Biochemist: The target is secretion regulating guanine nucleotide exchange factor.

Target sequence: MICVLQISLMLFVCFTETGEIFFCGQNKDGQLGLGHTEDVTNFTLCSSLCGCPVIQVACGWDFTVILVGNGQIFSCGSNSFGQLGIPDISGRCIIPAMIKDKVINIAAGLRHAVAVTAENGSVFQWGIGMASQAKRMCQEKNIPSFLRAKEPCKVPGLENVKVRSVASGSHHVVSLTEDGDLYVWGNNKHKQLLSKDSVVLEPQKIEAHYFEGEKIRRIWSGWTHLVVQQVGSIGS

Starting minibinder: GEKILIFPKNKKNVQENGTLHSTDESNIVKFDLSDFSKEEQEEFKKSFEIRLKAAKKILKEKTGRDWKTSLKMDKDAIITIEIR

The predicted pose of the binder on its target:
């Protein structure tokens, strides 16, 4: 049988081509979606998902987001920072996220989640997308709502692009457009976003000279850094 | 000709969400724990060891393949996990 093991800081996920999903790891906040809060040291089947195959799992510090084959999102774990994208404060069971559009890609940071929709490549974000210290150093009244939303909030400034994938650090997001360009936002304490601002409050396009004019094919993120893969040379 | 860039440039190539497909021969995943206390680092290391034992078991059950796992943490608090 073909299966995927996803390895994250707080928990491991195993999901199979037949649509089974198994969790193990820390569960103090119910982030394993098993209906309880005890840590699990052996992989345990999660039986509450629909019959759709799992496409992607994104793990934050204390919550989990799951994308299934029909474009639906489920979440579980802590909601103390709105990171489940729902008004419910309970997250011990897997709960559908409140996104109406079909989702094609997801990411999670420490206390926030991000989703890319199939139609128009729009980006939605929810939870707390900034470090506490950066929030206090900024005038809090100037913080955009998508960085602190408790329900999925459309990220502004991307109206003229079509995003196809996202990656997240602890407090930052990088997005990759269908044209191979990058837009970034969030905490920039480590200069990971290639901006002179210490916090990037609106999506900012990374200038092409950082990539020697080459387009970007894939993105990843570490906790406080970005990793990008440029389009390679095609044999000529 | 694929090229990998890391920003900021002085960061290590550390990807803190690893994915292993059962069709892969091996995978290496690294976590940078330097921002955590030493007590927290040790708790993560123990948790990873427990989860790797569980991963070896479920991968055997689902794939029929015997997998080997290893974990080490260096002086810079980088945990390296290998599954093969």
């Amino acid at each position: 049988m073909i299966c995927v093991l996803q390895i994250s800081l707080m928990l491991f996920v195993c999901f199979t081509e037949t649509g089974e999903i198994f969790f193990c790891g820390q569960n103090k906040d119910g982030q394993l979606g098993l209906g309880h809060t005890e840590d699990v040291t052996n992989f345990t089947l999660c039986s509450s998902l629909c019959g759709c195959p799992v496409i992607q799992v994104a793990c934050g510090w204390d919550f989990t987001v799951i994308l299934v084959g029909n474009g639906q999102i489920f979440s579980c774990g802590s909601n103390s920072f709105g990171q489940l994208g729902i008004p419910d404060i309970s997250g011990r069971c897997i709960i559908p996220a409140m996104i109406k559009d079909k989702v094609i890609n997801i990411a999670a940071g420490l206390r926030h989640a991000v989703a890319v929709t199939a139609e128009n490549g729009s980006v939605f974000q929810w939870g707390i997308g900034m470090a506490s210290q950066a929030k206090r150093m900024c005038q809090e009244k100037n913080i955009p709502s998508f960085l602190r939303a408790k329900e999925p909030c459309k990220v502004p400034g991307l109206e003229n692009v079509k995003v196809r994938s996202v990656a997240s650090g602890s407090h930052h997001v990088v997005s990759l457009t269908e044209d191979g360009d990058l837009y970034v936002w969030g905490n920039n304490k480590h200069k990971q976003l290639l901006s002179k601002d210490s916090v990037v409050l609106e999506p900012q396009k990374i200038e092409a000279h950082y990539f020697e004019g080459e387009k970007i094919r894939r993105i990843w993120s570490g906790w406080t850094h970005l990793v990008v893969q440029q389009v390679g040379s095609i044999g000529s | 000709g694929e090229k990998i860039l890391i920003f900021p440039k002085n960061k290590k190539n550390v990807q803190e969400n690893g994915t292993l497909h059962s069709t892969d021969e091996s995978n290496i995943v690294k976590f940078d724990l330097s921002d955590f206390s030493k007590e927290e680092q040790e708790e993560f290391k123990k948790s990873f060891e427990i989860r790797l034992k569980a991963a070896k078991k479920i991968l055997k059950e689902k794939t029929g393949r015997d997998w080997k796992t290893s974990l080490k943490m260096d002086k810079d608090a980088i945990i390296t996990i290998e599954i093969r």

All complexes here are computed models, so the binding outcomes are predictions rather than measurements.

How does the first candidate, with binder swaps F7Y/V29T/A55L, fare?

Structural biologist: It is expected to reduce affinity. Binder Y7 adds a hydrogen bond to the target's Y210 backbone, T29 still meets target I7, and L55 reaches target F43. However, contacts with target I2 and W220 disappear, and no single swap can be blamed.

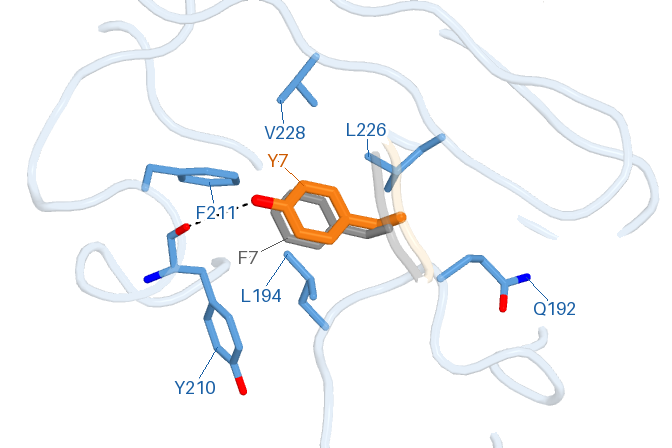
F7Y beside target L194, Y210 and F211, with the old side chain gray, the new one orange and target residues blue. In every panel, a dashed line is a polar contact in that particular model; only those that persist from model to model count as bonds in the text.

Biochemist: What about E2Y/F36N/F48K?

Structural biologist: That is predicted to be very harmful. Binder Y2 cannot keep the salt bridge to target R217, N36 gives up target L9 and W61, and K48 puts a charge against target F12. Both lost charge pairing and poorer hydrophobic packing may contribute.

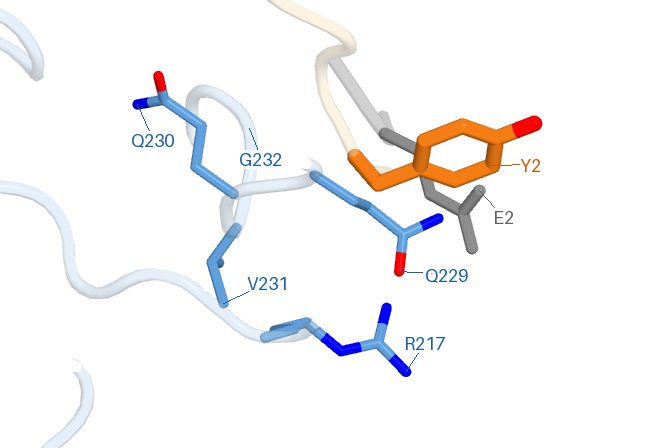
E2Y near target R217 and Q229.

Biochemist: And R51M alone?

Structural biologist: Affinity is expected to fall sharply. From the binder's helix, R51 hydrogen-bonds to the backbone of target S8 and L9 and lies against M10, L11, F12, C24 and G25. Methionine cannot make those bonds, but this candidate has no reliable modelled placement, so the cause is uncertain.

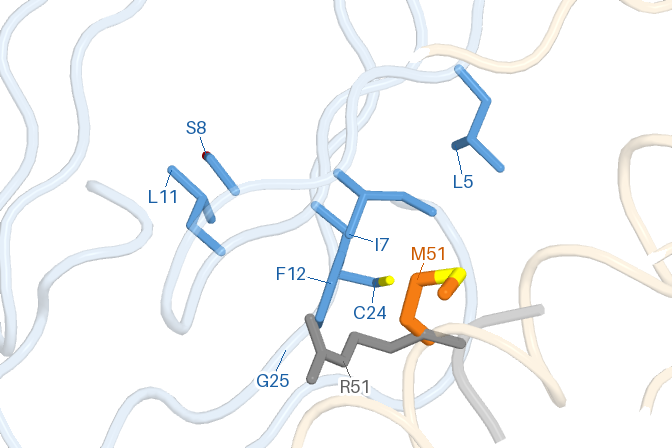
R51M among target S8, F12 and C24.

Biochemist: What does N17A do?

Structural biologist: It is predicted to be harmless, with no gain. This binder loop residue only grazes target I7 and S8, and alanine still brushes I7, so there seems little to lose.

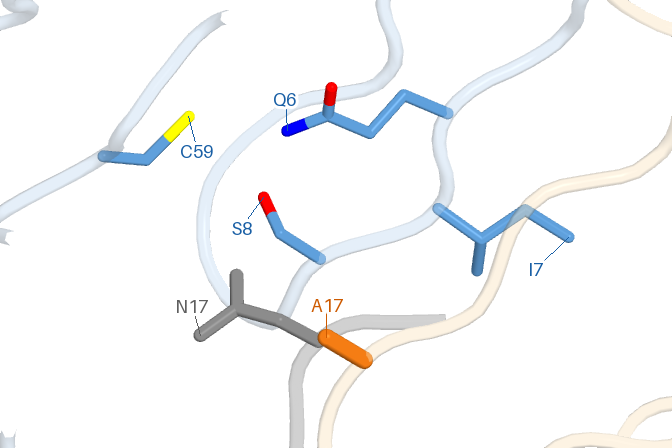
N17A near target I7 and S8.

Biochemist: Next is F31L/F36W/R51F.

Structural biologist: This set is expected to reduce affinity greatly. The original residues cover the target from I7 to F12, plus W61. The altered binder cannot be placed with confidence, so its contacts are unknown.

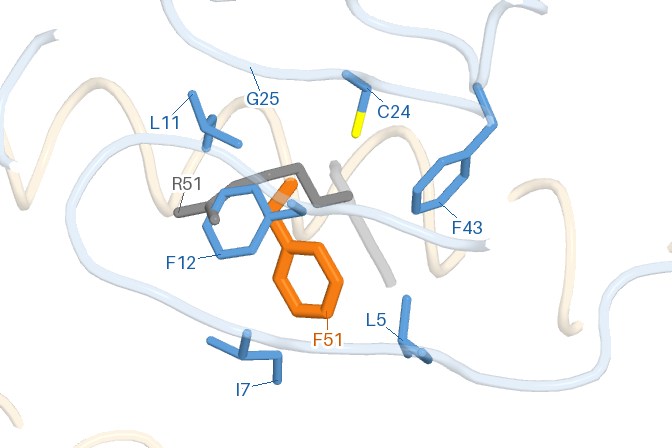
R51F beside target F12, C24 and F43.

Biochemist: How about E2D/G18Y/F44L/I58M?

Structural biologist: Predicted affinity is about unchanged. Binder D2 keeps the salt bridge to target R217, Y18 keeps the backbone pairing with target I7, and M58 still covers target C14, F22 and F43. Binder L44 retains target M10 but loses L9 and W61.

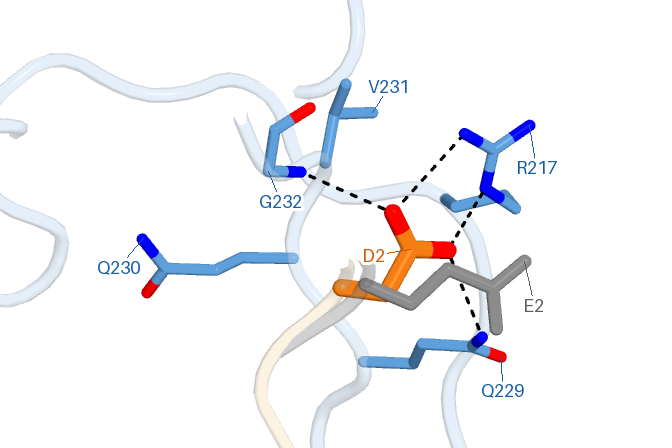
E2D near target R217, Q229 and G232.

Biochemist: And F36W by itself?

Structural biologist: It is predicted to be harmful. In this binder loop, phenylalanine touches target L9 and W61, whereas tryptophan touches W61 and W223. The larger ring may fit poorly beside target L9.

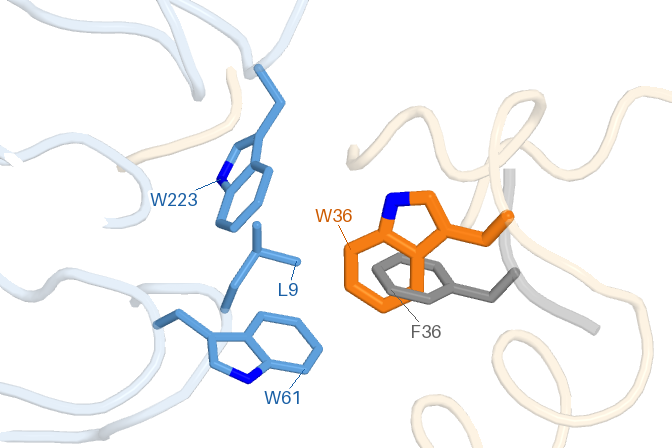
F36W with target L9, W61 and W223.

Biochemist: What happens with L20M?

Structural biologist: It is predicted to be neutral, so the start remains the best design so far. Either residue on the binder's second strand rests against target L5 and pairs with its backbone, which may explain the tolerance.

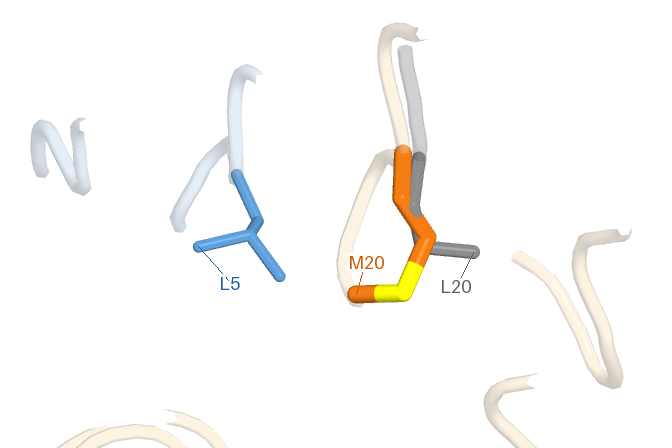
L20M beside target L5.

Biochemist: What about F44R?

Structural biologist: That swap is expected to enhance affinity and is carried forward. On the binder's helix, arginine keeps contact with target L9 and M10 but leaves W61, while binder F48 gains target S8. Its long chain may preserve packing while its charge stays solvated, though the contacts don't clearly explain the gain.

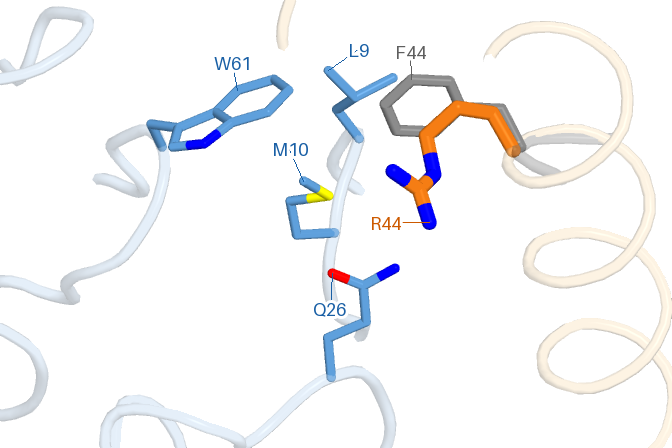
F44R among target L9, M10 and W61.

Biochemist: On that background, how does F7Y/V14G/R51M/A54S do?

Structural biologist: It is predicted to be harmless but no better, and is not kept. Binder M51 loses arginine's hydrogen bonds and touches only target F12 and C24. New bonds from binder Y7 and S54 to the backbones of target Y210 and F43 may compensate. Binder G14 keeps its backbone bond to target H225.

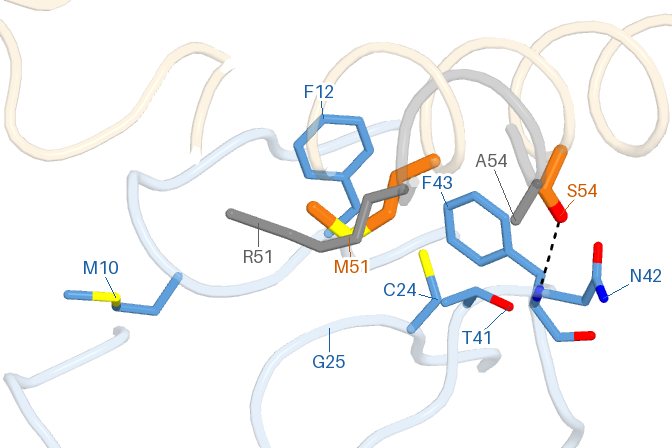
R51M/A54S near target F12, C24 and F43.

Biochemist: And F48L/R51M/I58L?

Structural biologist: Together they are predicted to be helpful, and join F44R in the best design so far. Binder M51 lacks arginine's hydrogen bonds but now retains its packing against target M10, L11, F12, C24 and G25. Binder L48 keeps target L9 and F12, and L58 keeps target C14, F22 and F43. Binder L33 and A55 also gain hydrophobic contacts. Methionine's effect seems to depend on its neighbours.

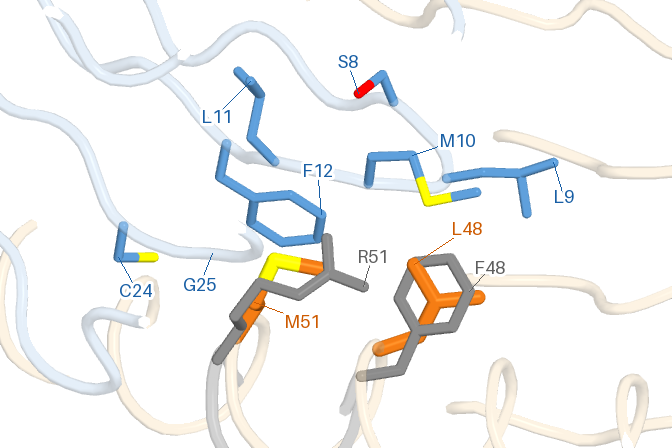
R51M/F48L against target L9, F12 and C24.

Biochemist: Next comes I4M/F7V/I50M.

Structural biologist: This candidate is expected to reduce affinity. Both methionines keep their predecessors' contacts, but binder V7 no longer reaches target F211, and binder I6 loses target V227. Valine may be too short for this hydrophobic patch.

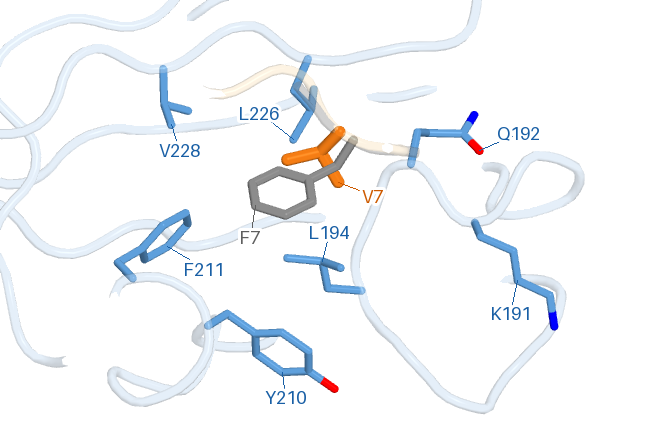
F7V beside target Q192, L194 and F211.

Biochemist: What about L5Q/K11S/Q15N/E16S?

Structural biologist: It is expected to enhance affinity, and all four swaps are kept. On the binder's first strand, Q5 trades hydrophobic packing for hydrogen bonds to target Q230 and the Y210 backbone. In the following loop, S11 stays against target H225, N15 lets go of target W220, and S16 bonds to the backbones of target S168 and S221. Binder N17 also gains bonds to target Q6 and C59. This polar network plausibly underlies the gain.

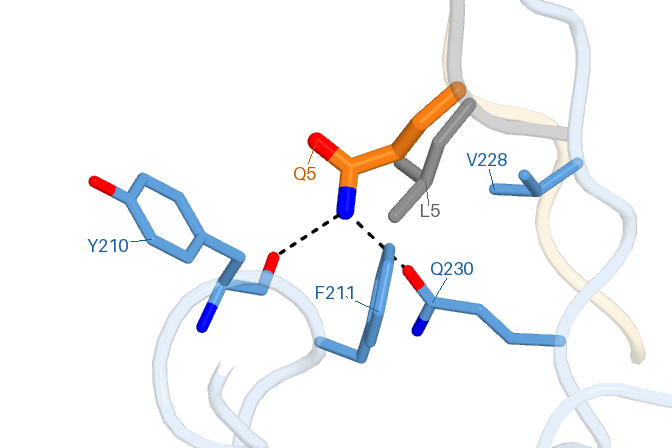
L5Q near target Y210, F211 and Q230.

Biochemist: From there, what does Q5L/S16E/T19I do?

Structural biologist: It is predicted to be harmful. Binder L5 regains its packing but loses glutamine's side-chain bonds, E16 gives up target S168 and S221, and I19 loses threonine's bond to target Q6. That supports the polar network's value without singling out one position.

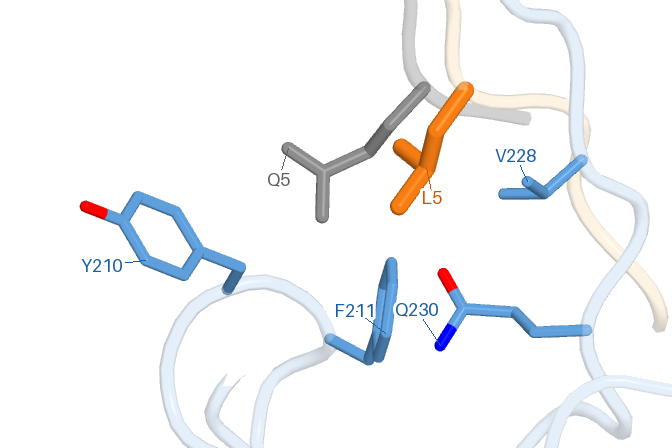
Q5L beside target F211, V228 and Q230.

Biochemist: And T19K/L20F/V29E?

Structural biologist: A large drop in affinity is predicted. Binder K19 touches target Q6 without the former hydrogen bond, while F20 preserves the strand pairing. On the binder's third strand, E29 loses target I7, plausibly because a carboxylate suits that nonpolar neighbour poorly.

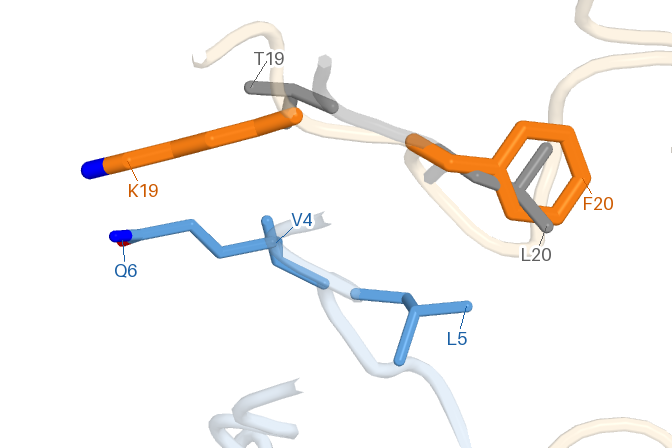
L20F/T19K near target V4, L5 and Q6, with the old binder laid onto the new pose.

Biochemist: How does E2D/N15D/L20E fare?

Structural biologist: It is predicted to be strongly harmful. Binder D2 keeps its salt bridge and D15 remains peripheral, but E20 loses the backbone pairing with target L5, and binder N17 and G18 lose bonds to target Q6. Since E2D appeared in a neutral candidate, disruption of the second strand is the likelier cause.

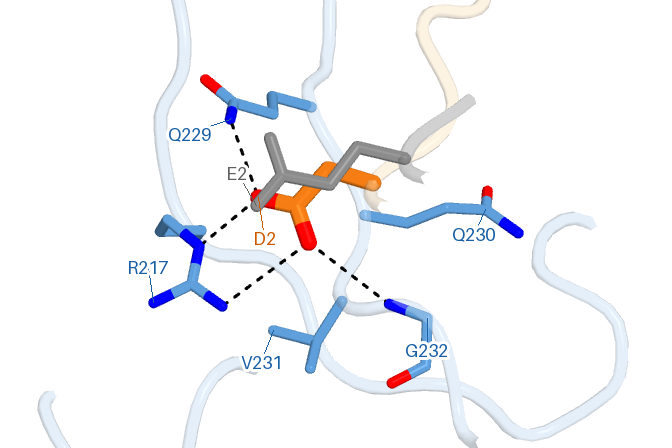
E2D with target R217, Q229 and Q230.

Biochemist: What about I4H/F7Y/M51H?

Structural biologist: Those swaps are expected to reduce affinity severely. Binder H4 now pairs with target V228, Y7 has no stable contact, and the salt bridges to target R217 and E212 vanish, suggesting that the first strand slips. Binder H51 also loses target M10 and L11.

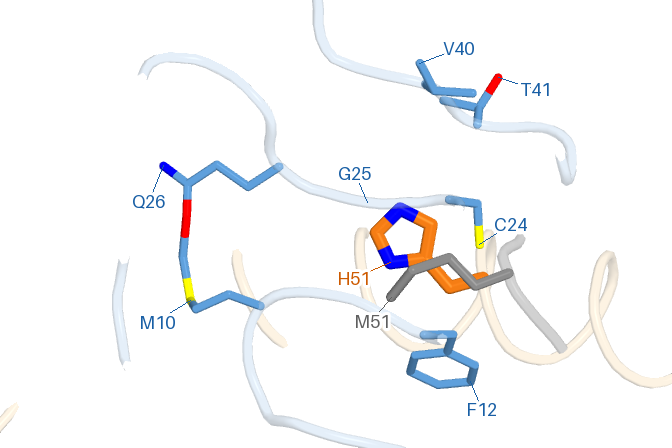
M51H among target F12, C24 and G25.

Biochemist: And Q5E/F7Y/V14P/S16E?

Structural biologist: That candidate is predicted to be harmful. Binder E5 and Y7 lose their backbone pairing with target V228 and L226, and the nearby salt bridges break. Binder P14, which has no amide hydrogen, loses target H225, while E16 bonds to that histidine instead of target S168 and S221.

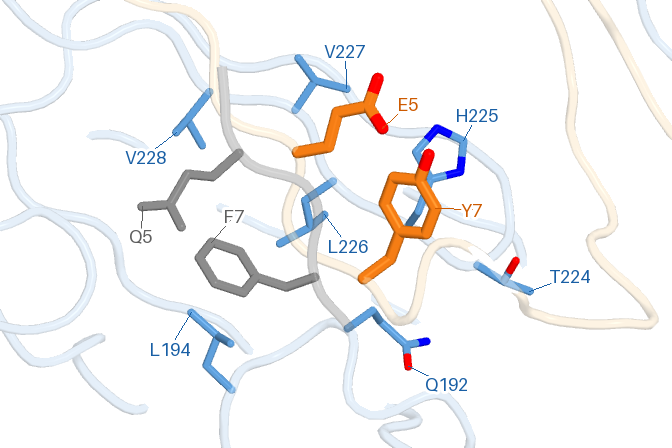
F7Y/Q5E near target L226, V227 and V228.

Biochemist: Which design is best overall?

Structural biologist: The one carrying L5Q/K11S/Q15N/E16S/F44R/F48L/R51M/I58L. It is predicted to bind far better than the start, with a confidently modelled interface.

Final sequence: GEKIQIFPKNSKNVNSNGTLHSTDESNIVKFDLSDFSKEEQEERKKSLEIMLKAAKKLLKEKTGRDWKTSLKMDKDAIITIEIR

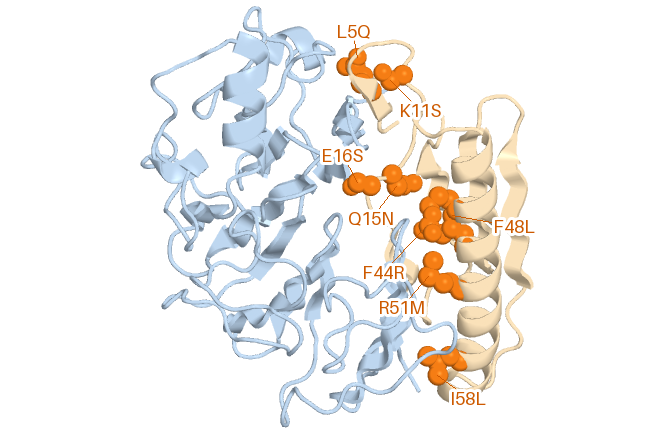
The final complex, with the target pale blue, the binder pale orange and side chains that differ from the start as orange spheres.

Biochemist: So what does this target want from a binder?

Structural biologist: The predictions favor two stretches of backbone pairing: binder positions 3, 5 and 7 with target Q230, V228 and L226, and binder 18, 20 and 22 with target I7, L5 and C3. Around these, they favor an acid at binder 2 for target R217, lysine at 3 for target E212, and phenylalanine at 7 for target L194 and F211. Neutral hydrogen-bonding side chains suit binder 5, 16 and 19.

They also favor hydrophobic cover: binder V29 on target I7, F36 on target L9 and W61, and the helix's L48, M51 and L58 across target F12, C24, F22 and F43. Arginine is preferred at binder 44, the only gain traced to a single swap.

The models argue against tryptophan at binder 36 and against R51M without accompanying swaps. Acids at binder 5, 20 or 29 and replacements for F7 also look best avoided, although that evidence comes only from combined swaps.